A tryptophan sits on a strand of our target, a putative restriction endonuclease domain-containing protein from Streptomyces. Nearby are a helix bearing two arginines and a loop rich in glycine.

Here is the target sequence: MSLGLRALSLADGNHREMIAWLQRVCMQHRPDLWLHAESGLKTERHRKGRARADGVLVRVGGLKGQGEWSEADGALMAVEITSYDSDTNQRDRVEKPDGYAAAGIPVYLLIDRDDASVVVFNQPEDGRYRHEEKLPFGATVKLPEPVNFDLDTEPLKEFVD

And here is our starting minibinder, 77 residues long: SPLAELVEIFDRVFNLYEELIGDDLTEEDIKEFEEAFKLMINLDPDDIEAIREIKEKLMKILEVFEEKRKKKKAKQQ

Predicted structure:
Amino acid sequence: MSLGLRALSLADGNHREMIAWLQRVCMQHRPDLWLHAESGLKTERHRKGRARADGVLVRVGGLKGQGEWSEADGALMAVEITSYDSDTNQRDRVEKPDGYAAAGIPVYLLIDRDDASVVVFNQPEDGRYRHEEKLPFGATVKLPEPVNFDLDTEPLKEFVD
Amino acid sequence: SPLAELVEIFDRVFNLYEELIGDDLTEEDIKEFEEAFKLMINLDPDDIEAIREIKEKLMKILEVFEEKRKKKKAKQQ
């Protein structure tokens, strides 16, 4: 029991480390944005997405001036990181992208630990992302507007066994 | 890891900031949060001493923000 629990904790630990790494990288490149990690409280209440995401990137500047998360200034990017095999079905690759596109989220970033790839979806239109680019871990991934920076994914290799 | 723990604490502070901004934070509170934000941006992930120092600062901010959230709830009752 404790050995099995320790193995589950390690896998959850790598998921946690990837999120923290991404939060820091986003902050460094875009200090006007913040990637909120899913805590089960904040991101599941995101009105525009109506979906639970591992990360949701939103604007920080202007919060005081506008006072709220307007739907126009809502989520800029949704992030999903695959977990165990039971969580690696087609939901993250098929159902969630359509849901995020229908919600008008400009960018969806999928970190797929099953095949060590990063997939960037963008250009939401009619409930679908019209553009998709898949690159292996280690590649430099272009995060399109409104995120607008290049993500060096080499560090993701440190979080896989 | 120390970095992941720091980021988790910062995220909790950030969530409280978003809940309290507008009516419940003073200008000094906002300045303290913005200073912590800058420290996070400039953090060297290998600098364990900086991580510890920023964590201590964030824990103090967290305490202040949690107290203000508690007072906000008391006023609404």
């Amino acid at each position: 029991m404790s050995l099995g629990l320790r193995a589950l904790s390690l896998a959850d630990g790598n998921h946690r480390e990837m999120i923290a790494w991404l939060q820091r990288v986003c902050m460094q490149h875009r200090p006007d944005l913040w990637l909120h990690a899913e805590s089960g409280l904040k991101t599941e209440r995101h009105r525009k997405g109506r979906a639970r995401a591992d990360g949701v990137l939103v604007r920080v500047g202007g919060l005081k001036g506008q006072g709220e998360w307007s739907e126009a200034d809502g989520a800029l990017m949704a992030v999903e990181i695959t977990s165990y095999d039971s969580d690696t079905n087609q939901r993250d690759r098929v159902e969630k992208p359509d849901g995020y596109a229908a919600a008008g989220i400009p960018v969806y970033l999928l970190i797929d630990r099953d095949d060590a790839s990063v997939v960037v979806f963008n250009q939401p239109e009619d409930g679908r992302y019209r553009h998709e680019e898949k690159l292996p871990f280690g590649a430099t991934v272009k995060l399109p507007e409104p995120v607008n920076f290049d993500l060096d994914t080499e560090p993701l290799k440190e979080f896989v066994d | 890891s120390p970095l992941a723990e720091l980021v988790e604490i910062f995220d909790r502070v950030f969530n409280l900031y978003e809940e309290l901004i507008g009516d419940d934070l003073t200008e000094e509170d906002i300045k303290e949060f913005e200073e912590a934000f800058k420290l996070m941006i400039n953090l060297d992930p290998d600098d364990i001493e900086a991580i510890r120092e920023i964590k201590e600062k964030l824990m103090k901010i967290l305490e202040v923000f949690e107290e203000k959230r508690k007072k906000k709830k008391a006023k609404q009752q």

Every structure and outcome here is computed, and none is measured. Each trial makes one swap in the parent, the best design so far.

We begin with F10I, in the binder's first helix. The starting design has no reliable placement on the target, so we can't say what Phe10 touches. The swap is expected to hurt. The placement stays uncertain, offering no explanation, and we keep phenylalanine.

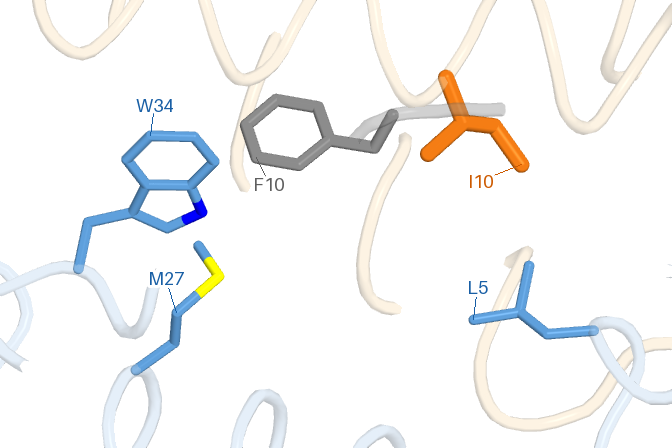
F10I near target Met27 and Trp34, with the old side chain gray, the new one orange and target residues blue. Dashes in these pictures mark polar contacts in a single prediction; a bond that most other predictions lack is treated as absent in the text.

One turn along, F14W enlarges an aromatic residue whose partners are equally unknown. It comes out behind in the prediction, still without a dependable pose, and is dropped.

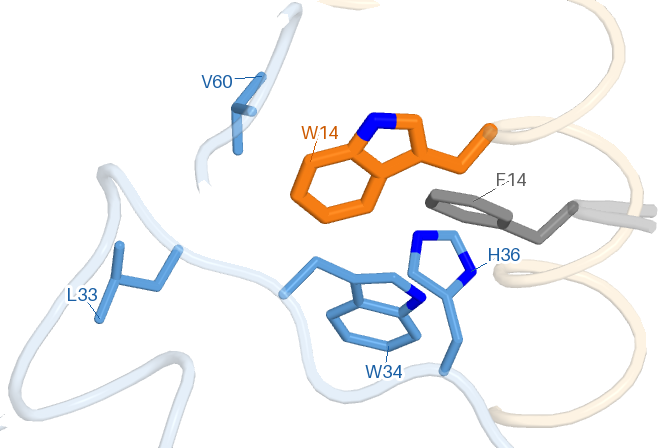
F14W, with target Trp34, His36 and Val60.

A4E puts an acid near the start of that helix, where alanine has no contacts we can trust. This is predicted to be harmful. The binder remains unsettled, and the parent stands.

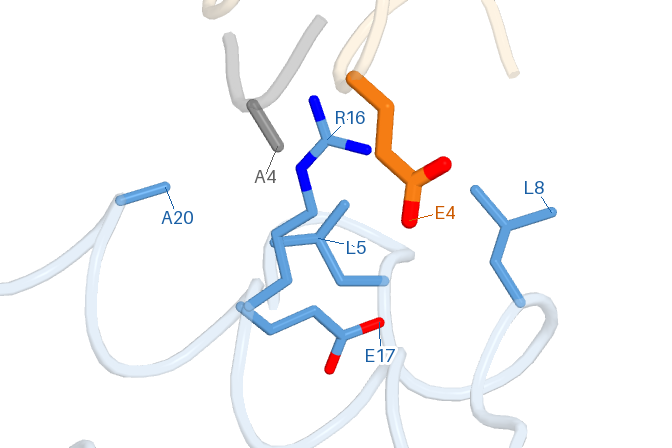
A4E, with target Arg16, Glu17 and Ala20.

F10Y adds a hydroxyl to the binder's still unplaced Phe10. The prediction puts it behind the parent. Like isoleucine, tyrosine yields no reliable contacts to interpret.

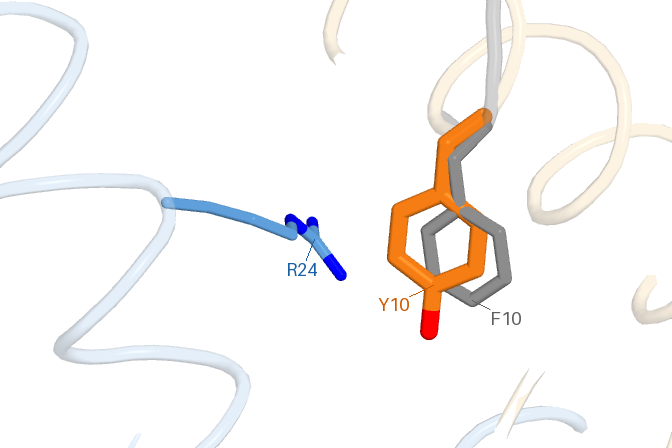
F10Y near target Arg24, with the old binder laid onto the new pose.

Now take L3H, at a first-helix leucine with no established partner. It is predicted to be tolerated, about level with the parent. The histidine rests against target Arg24, but that contact brings no clear advantage, so leucine stays.

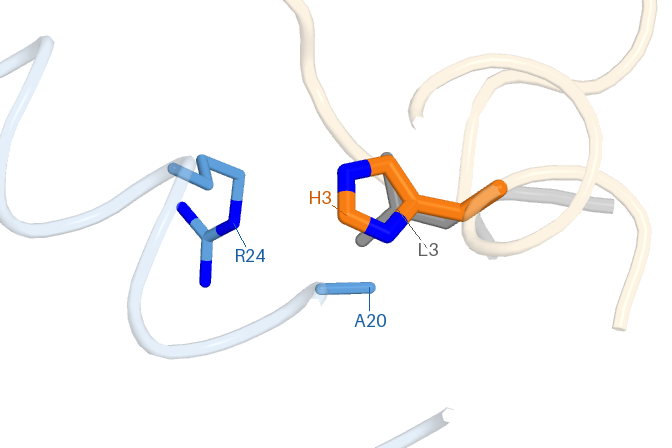
L3H, with target Ala20 and Arg24.

L43A trims a leucine in a binder loop, again with its contacts unknown. The swap is predicted to be harmless, though no improvement. The pose is still uncertain, and we don't carry it forward.

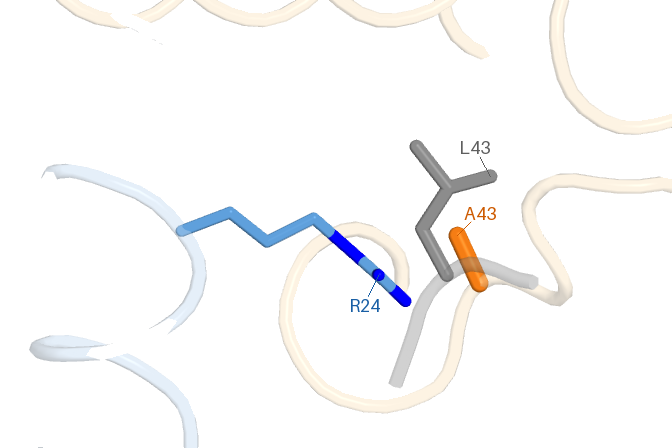
L43A, with target Arg24.

In the second helix, I41M trades a branched side chain, so far unplaced, for a flexible one. This is expected to hurt. With no trustworthy pose, the reason is open, and isoleucine remains.

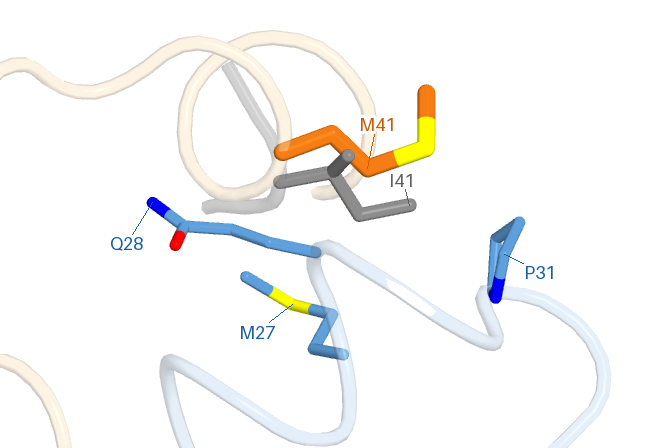
I41M, with target Met27, Gln28 and Pro31.

A4V returns to the binder's Ala4, which has no assigned contacts. Valine comes out ahead in the prediction, giving us a new parent. The binder now has a credible pose, with Val4 against Glu17 and Ala20 of the target helix. A little more nonpolar surface probably helps seat one helix on the other.

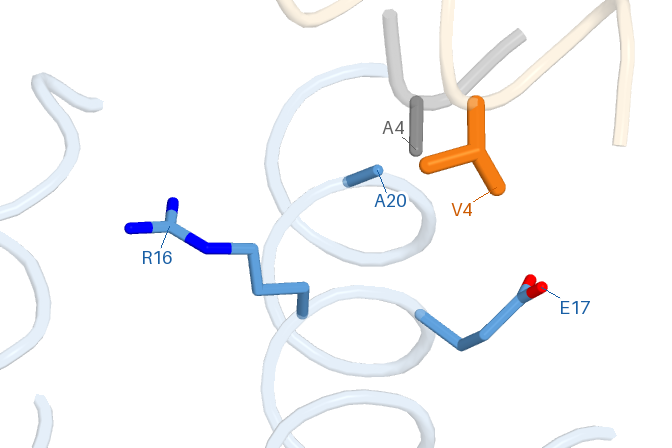
A4V, with target Arg16, Glu17 and Ala20.

What about V4R, which replaces that valine beside target Glu17 and Ala20 with a long, positive side chain? It is predicted to be damaging, and the pose becomes uncertain again. Both charges have now fared poorly here, suggesting that the spot suits something compact and nonpolar. We keep valine.

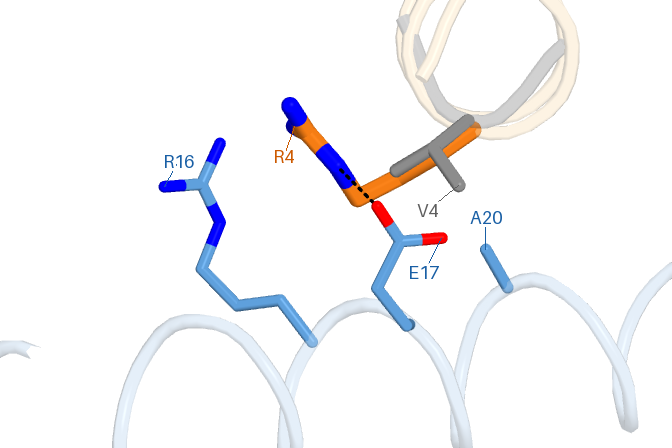
V4R, with target Arg16, Glu17 and Ala20.

E19R reverses a charge late in the first helix, where glutamate makes no consistent contact with the target. The swap is predicted to be advantageous and joins the parent. Arginine reaches Glu68 in the target loop, and a positive charge plausibly suits that acidic neighbor better.

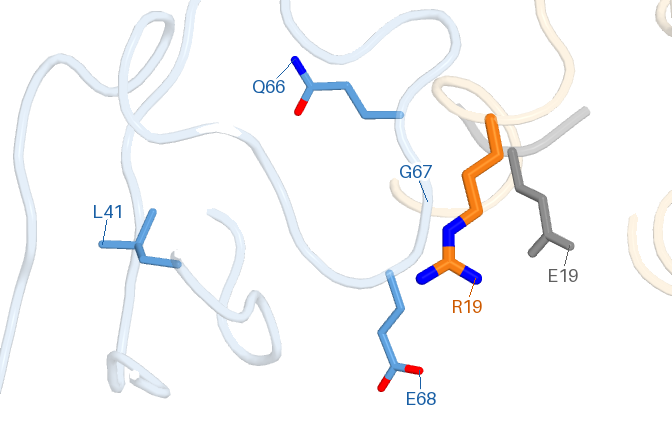
E19R, with target Gln66, Gly67 and Glu68.

Next door, E18V removes a glutamate that lies against target Gly61 and hydrogen bonds to its backbone. It comes out far behind in the prediction and is discarded. The binder shifts: valine meets target Leu63 and Trp69, and binder Phe14, Phe37 and Ile41 find new nonpolar contacts, while binder Val7 leaves target Arg24. Apparently the added packing cannot replace a hydrogen bond that helps position the helix.

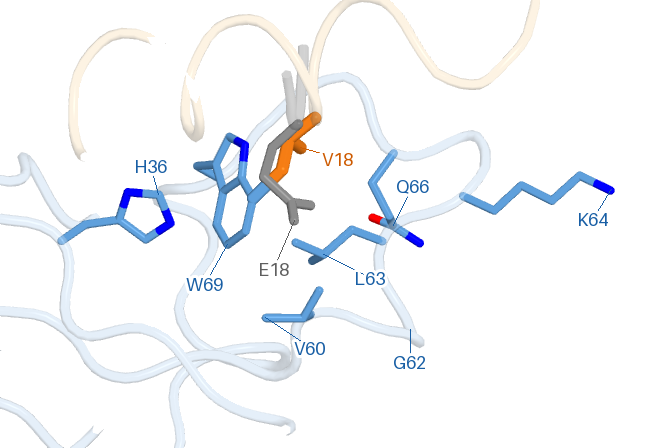
E18V, with target Gly62, Leu63 and Trp69.

L43F alters the loop leucine, which in this parent makes a backbone hydrogen bond to target Arg24. Phenylalanine is expected to hurt. It keeps that bond and leans on the arginine, which also gains a backbone bond from binder Met40. But binder Leu3 and Val7 both lose touch with the arginine, so the ring may be competing with them. Leucine stays.

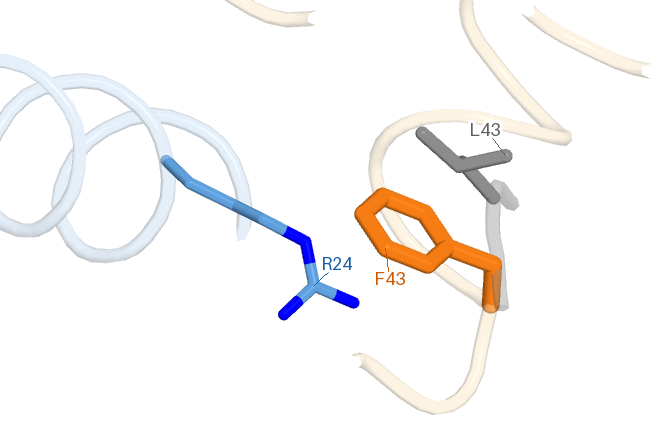
L43F, with target Arg24.

With E8W, a large aromatic replaces the first-helix glutamate that forms a salt bridge with target Arg16. This is predicted to be very harmful. No convincing pose survives, perhaps because the charge pair is gone, perhaps because the ring doesn't fit. The parent is unchanged.

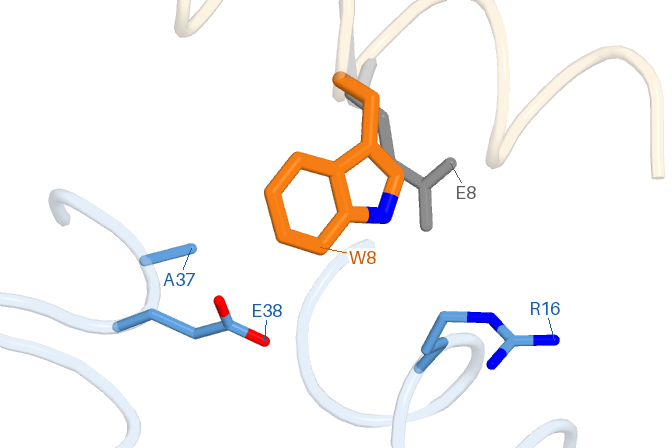
E8W, with target Arg16, Ala37 and Glu38.

L43M puts an unbranched chain on the loop residue whose backbone bonds to target Arg24. In the prediction, it falls behind. Methionine preserves the bond and packs against the arginine, while binder Val7 loses its contact there. As with phenylalanine, a longer reach may disturb the first helix's packing, and we retain leucine.

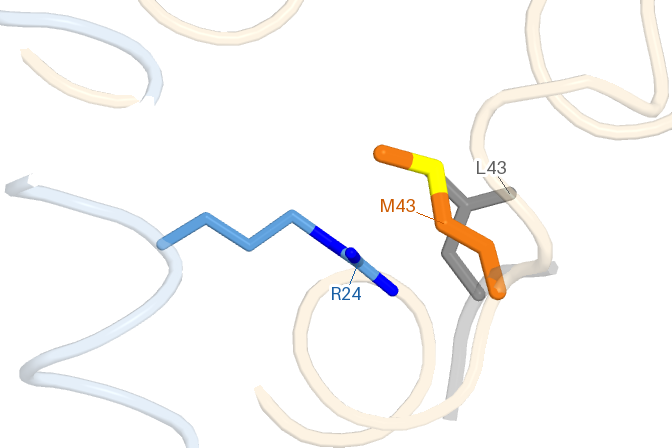
L43M, with target Arg24.

P45A changes a binder loop proline that rests on the same target Arg24. This is predicted to be helpful, and we carry it forward. Alanine only grazes the arginine. It may relieve crowding or let the loop relax, though the contacts alone don't explain the gain.

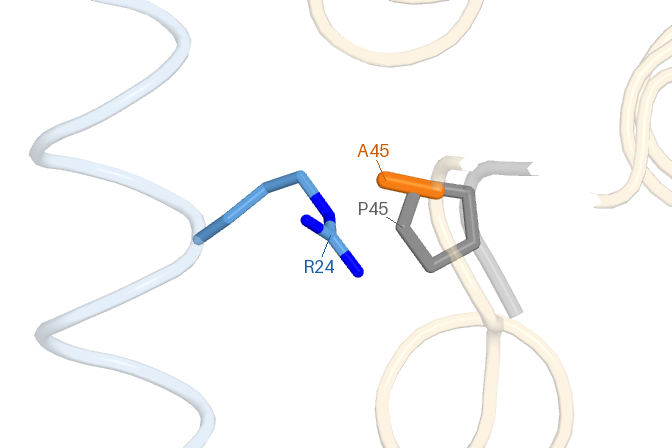
P45A, with target Arg24.

The binder's Leu3 also lies against target Arg24, and L3F makes it aromatic. The swap is expected to hurt badly, so leucine remains. The ring still meets the arginine, but binder Val7 loses that contact, and distant binder Glu18 loses a hydrogen bond to the backbone of target Leu63. Histidine was tolerated in an earlier parent; this larger ring may tilt the helix.

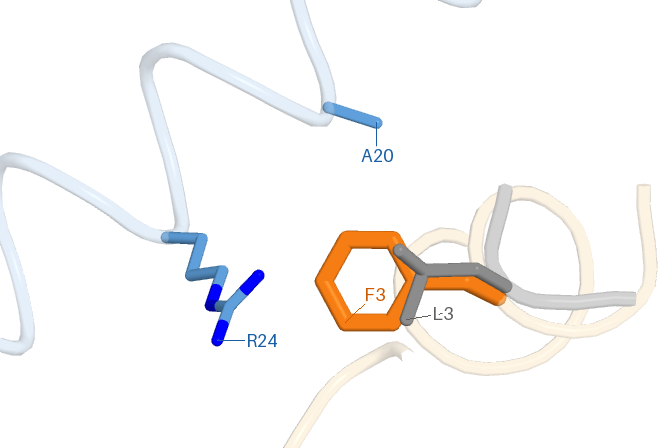
L3F, with target Ala20 and Arg24.

R19E restores the original glutamate where arginine now just brushes target Gln66, Gly67 and Glu68. The reversal is predicted to be damaging. Glutamate finds no lasting partner, and binder Glu18 again loses its bond to target Leu63. Repulsion from the target's Glu68 would fit both directions of this swap. Arginine stays.

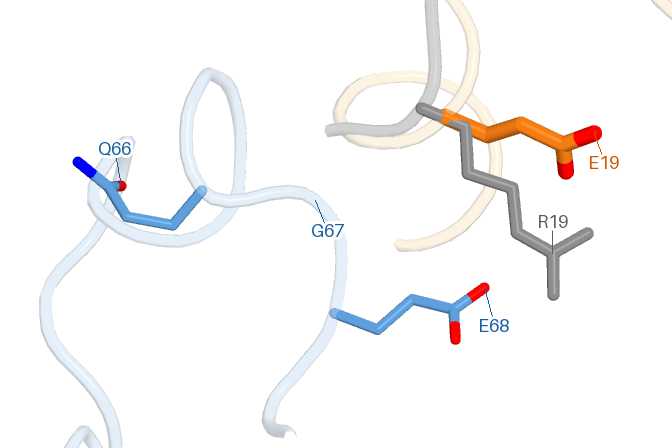
R19E, with target Gln66, Gly67 and Glu68.

E8D shortens the acid paired with target Arg16 by one carbon. It comes out far behind in the prediction. The salt bridge persists, and binder Ser1 gains a hydrogen bond to target Glu17. Yet binder Val4 leaves target Ala20, and binder Asp11 and Glu18 lose their bonds to the backbone of target Ala37 and Leu63, respectively. The shorter acid probably pulls the helix out of position to reach its partner, so we keep glutamate.

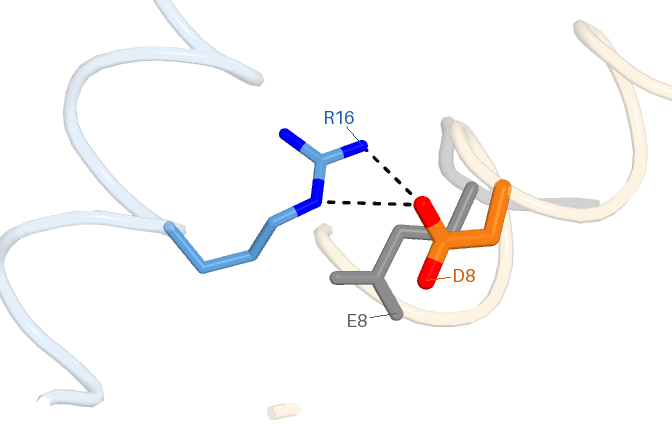
E8D, with target Arg16.

F14N puts a small polar residue where the binder's phenylalanine presses on target Trp34 and Val60. This is predicted to be highly advantageous, and it becomes the parent. Asparagine still touches the tryptophan, while binder Tyr17 and Phe33 take over at target Val60. Binder Glu18 gains a bond to the backbone of target Gly62, although binder Phe10 leaves target Met27. Since tryptophan fared poorly here earlier, less bulk may let the surfaces settle together.

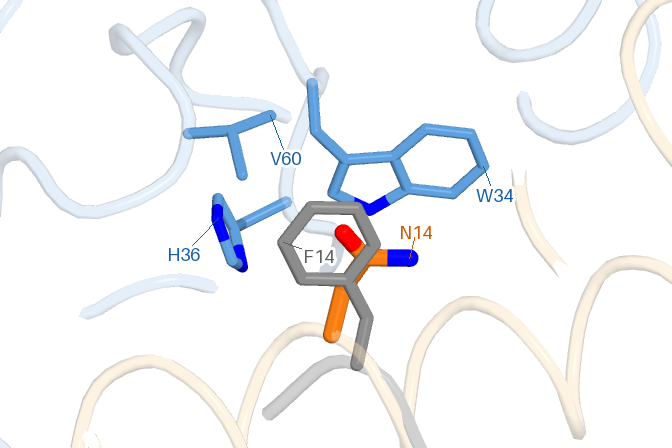
F14N, with target Trp34, His36 and Val60.

That gives us the best design of the run, carrying A4V, F14N, E19R and P45A. It comes out far ahead of the start in the prediction, with a confidently modelled interface.

Here is its sequence: SPLVELVEIFDRVNNLYERLIGDDLTEEDIKEFEEAFKLMINLDADDIEAIREIKEKLMKILEVFEEKRKKKKAKQQ

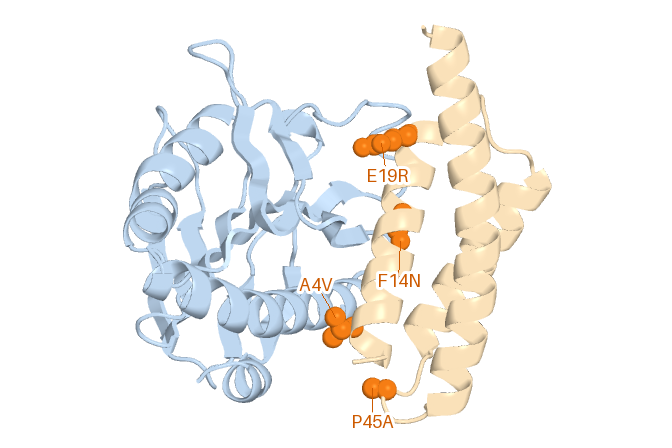
The final complex, with the target pale blue, the binder pale orange and the changed side chains as orange spheres.

So what does this target want? The predictions favor a first helix anchored by three acids. Binder Glu8 pairs with target Arg16, and its length appears to matter along with its charge. Binder Glu18 hydrogen bonds to the backbone of target Gly61, Gly62 and Leu63. Between them, binder Asp11, never swapped, bonds to target Gln23, Trp34 and the backbone of Ala37.

Around those anchors, they favor modest side chains: the binder's Val4 against target Glu17 and Ala20, its Leu3 and Val7 against target Arg24, and its Asn14 joining Phe10 on target Trp34. Binder Tyr17, Phe33, Phe37, Met40 and Ile41 cover the target's nonpolar Met27, Pro31 and Val60, though most of these positions went untested. At the binder's edges, arginine is preferred to glutamate at 19, and alanine to proline at 45.

The predictions argue against removing the acids at binder positions 8 and 18, putting charge at 4, or adding bulk at 3, 14 or 43. They favor side chains that leave the whole helix seated, even when that means giving up a local contact.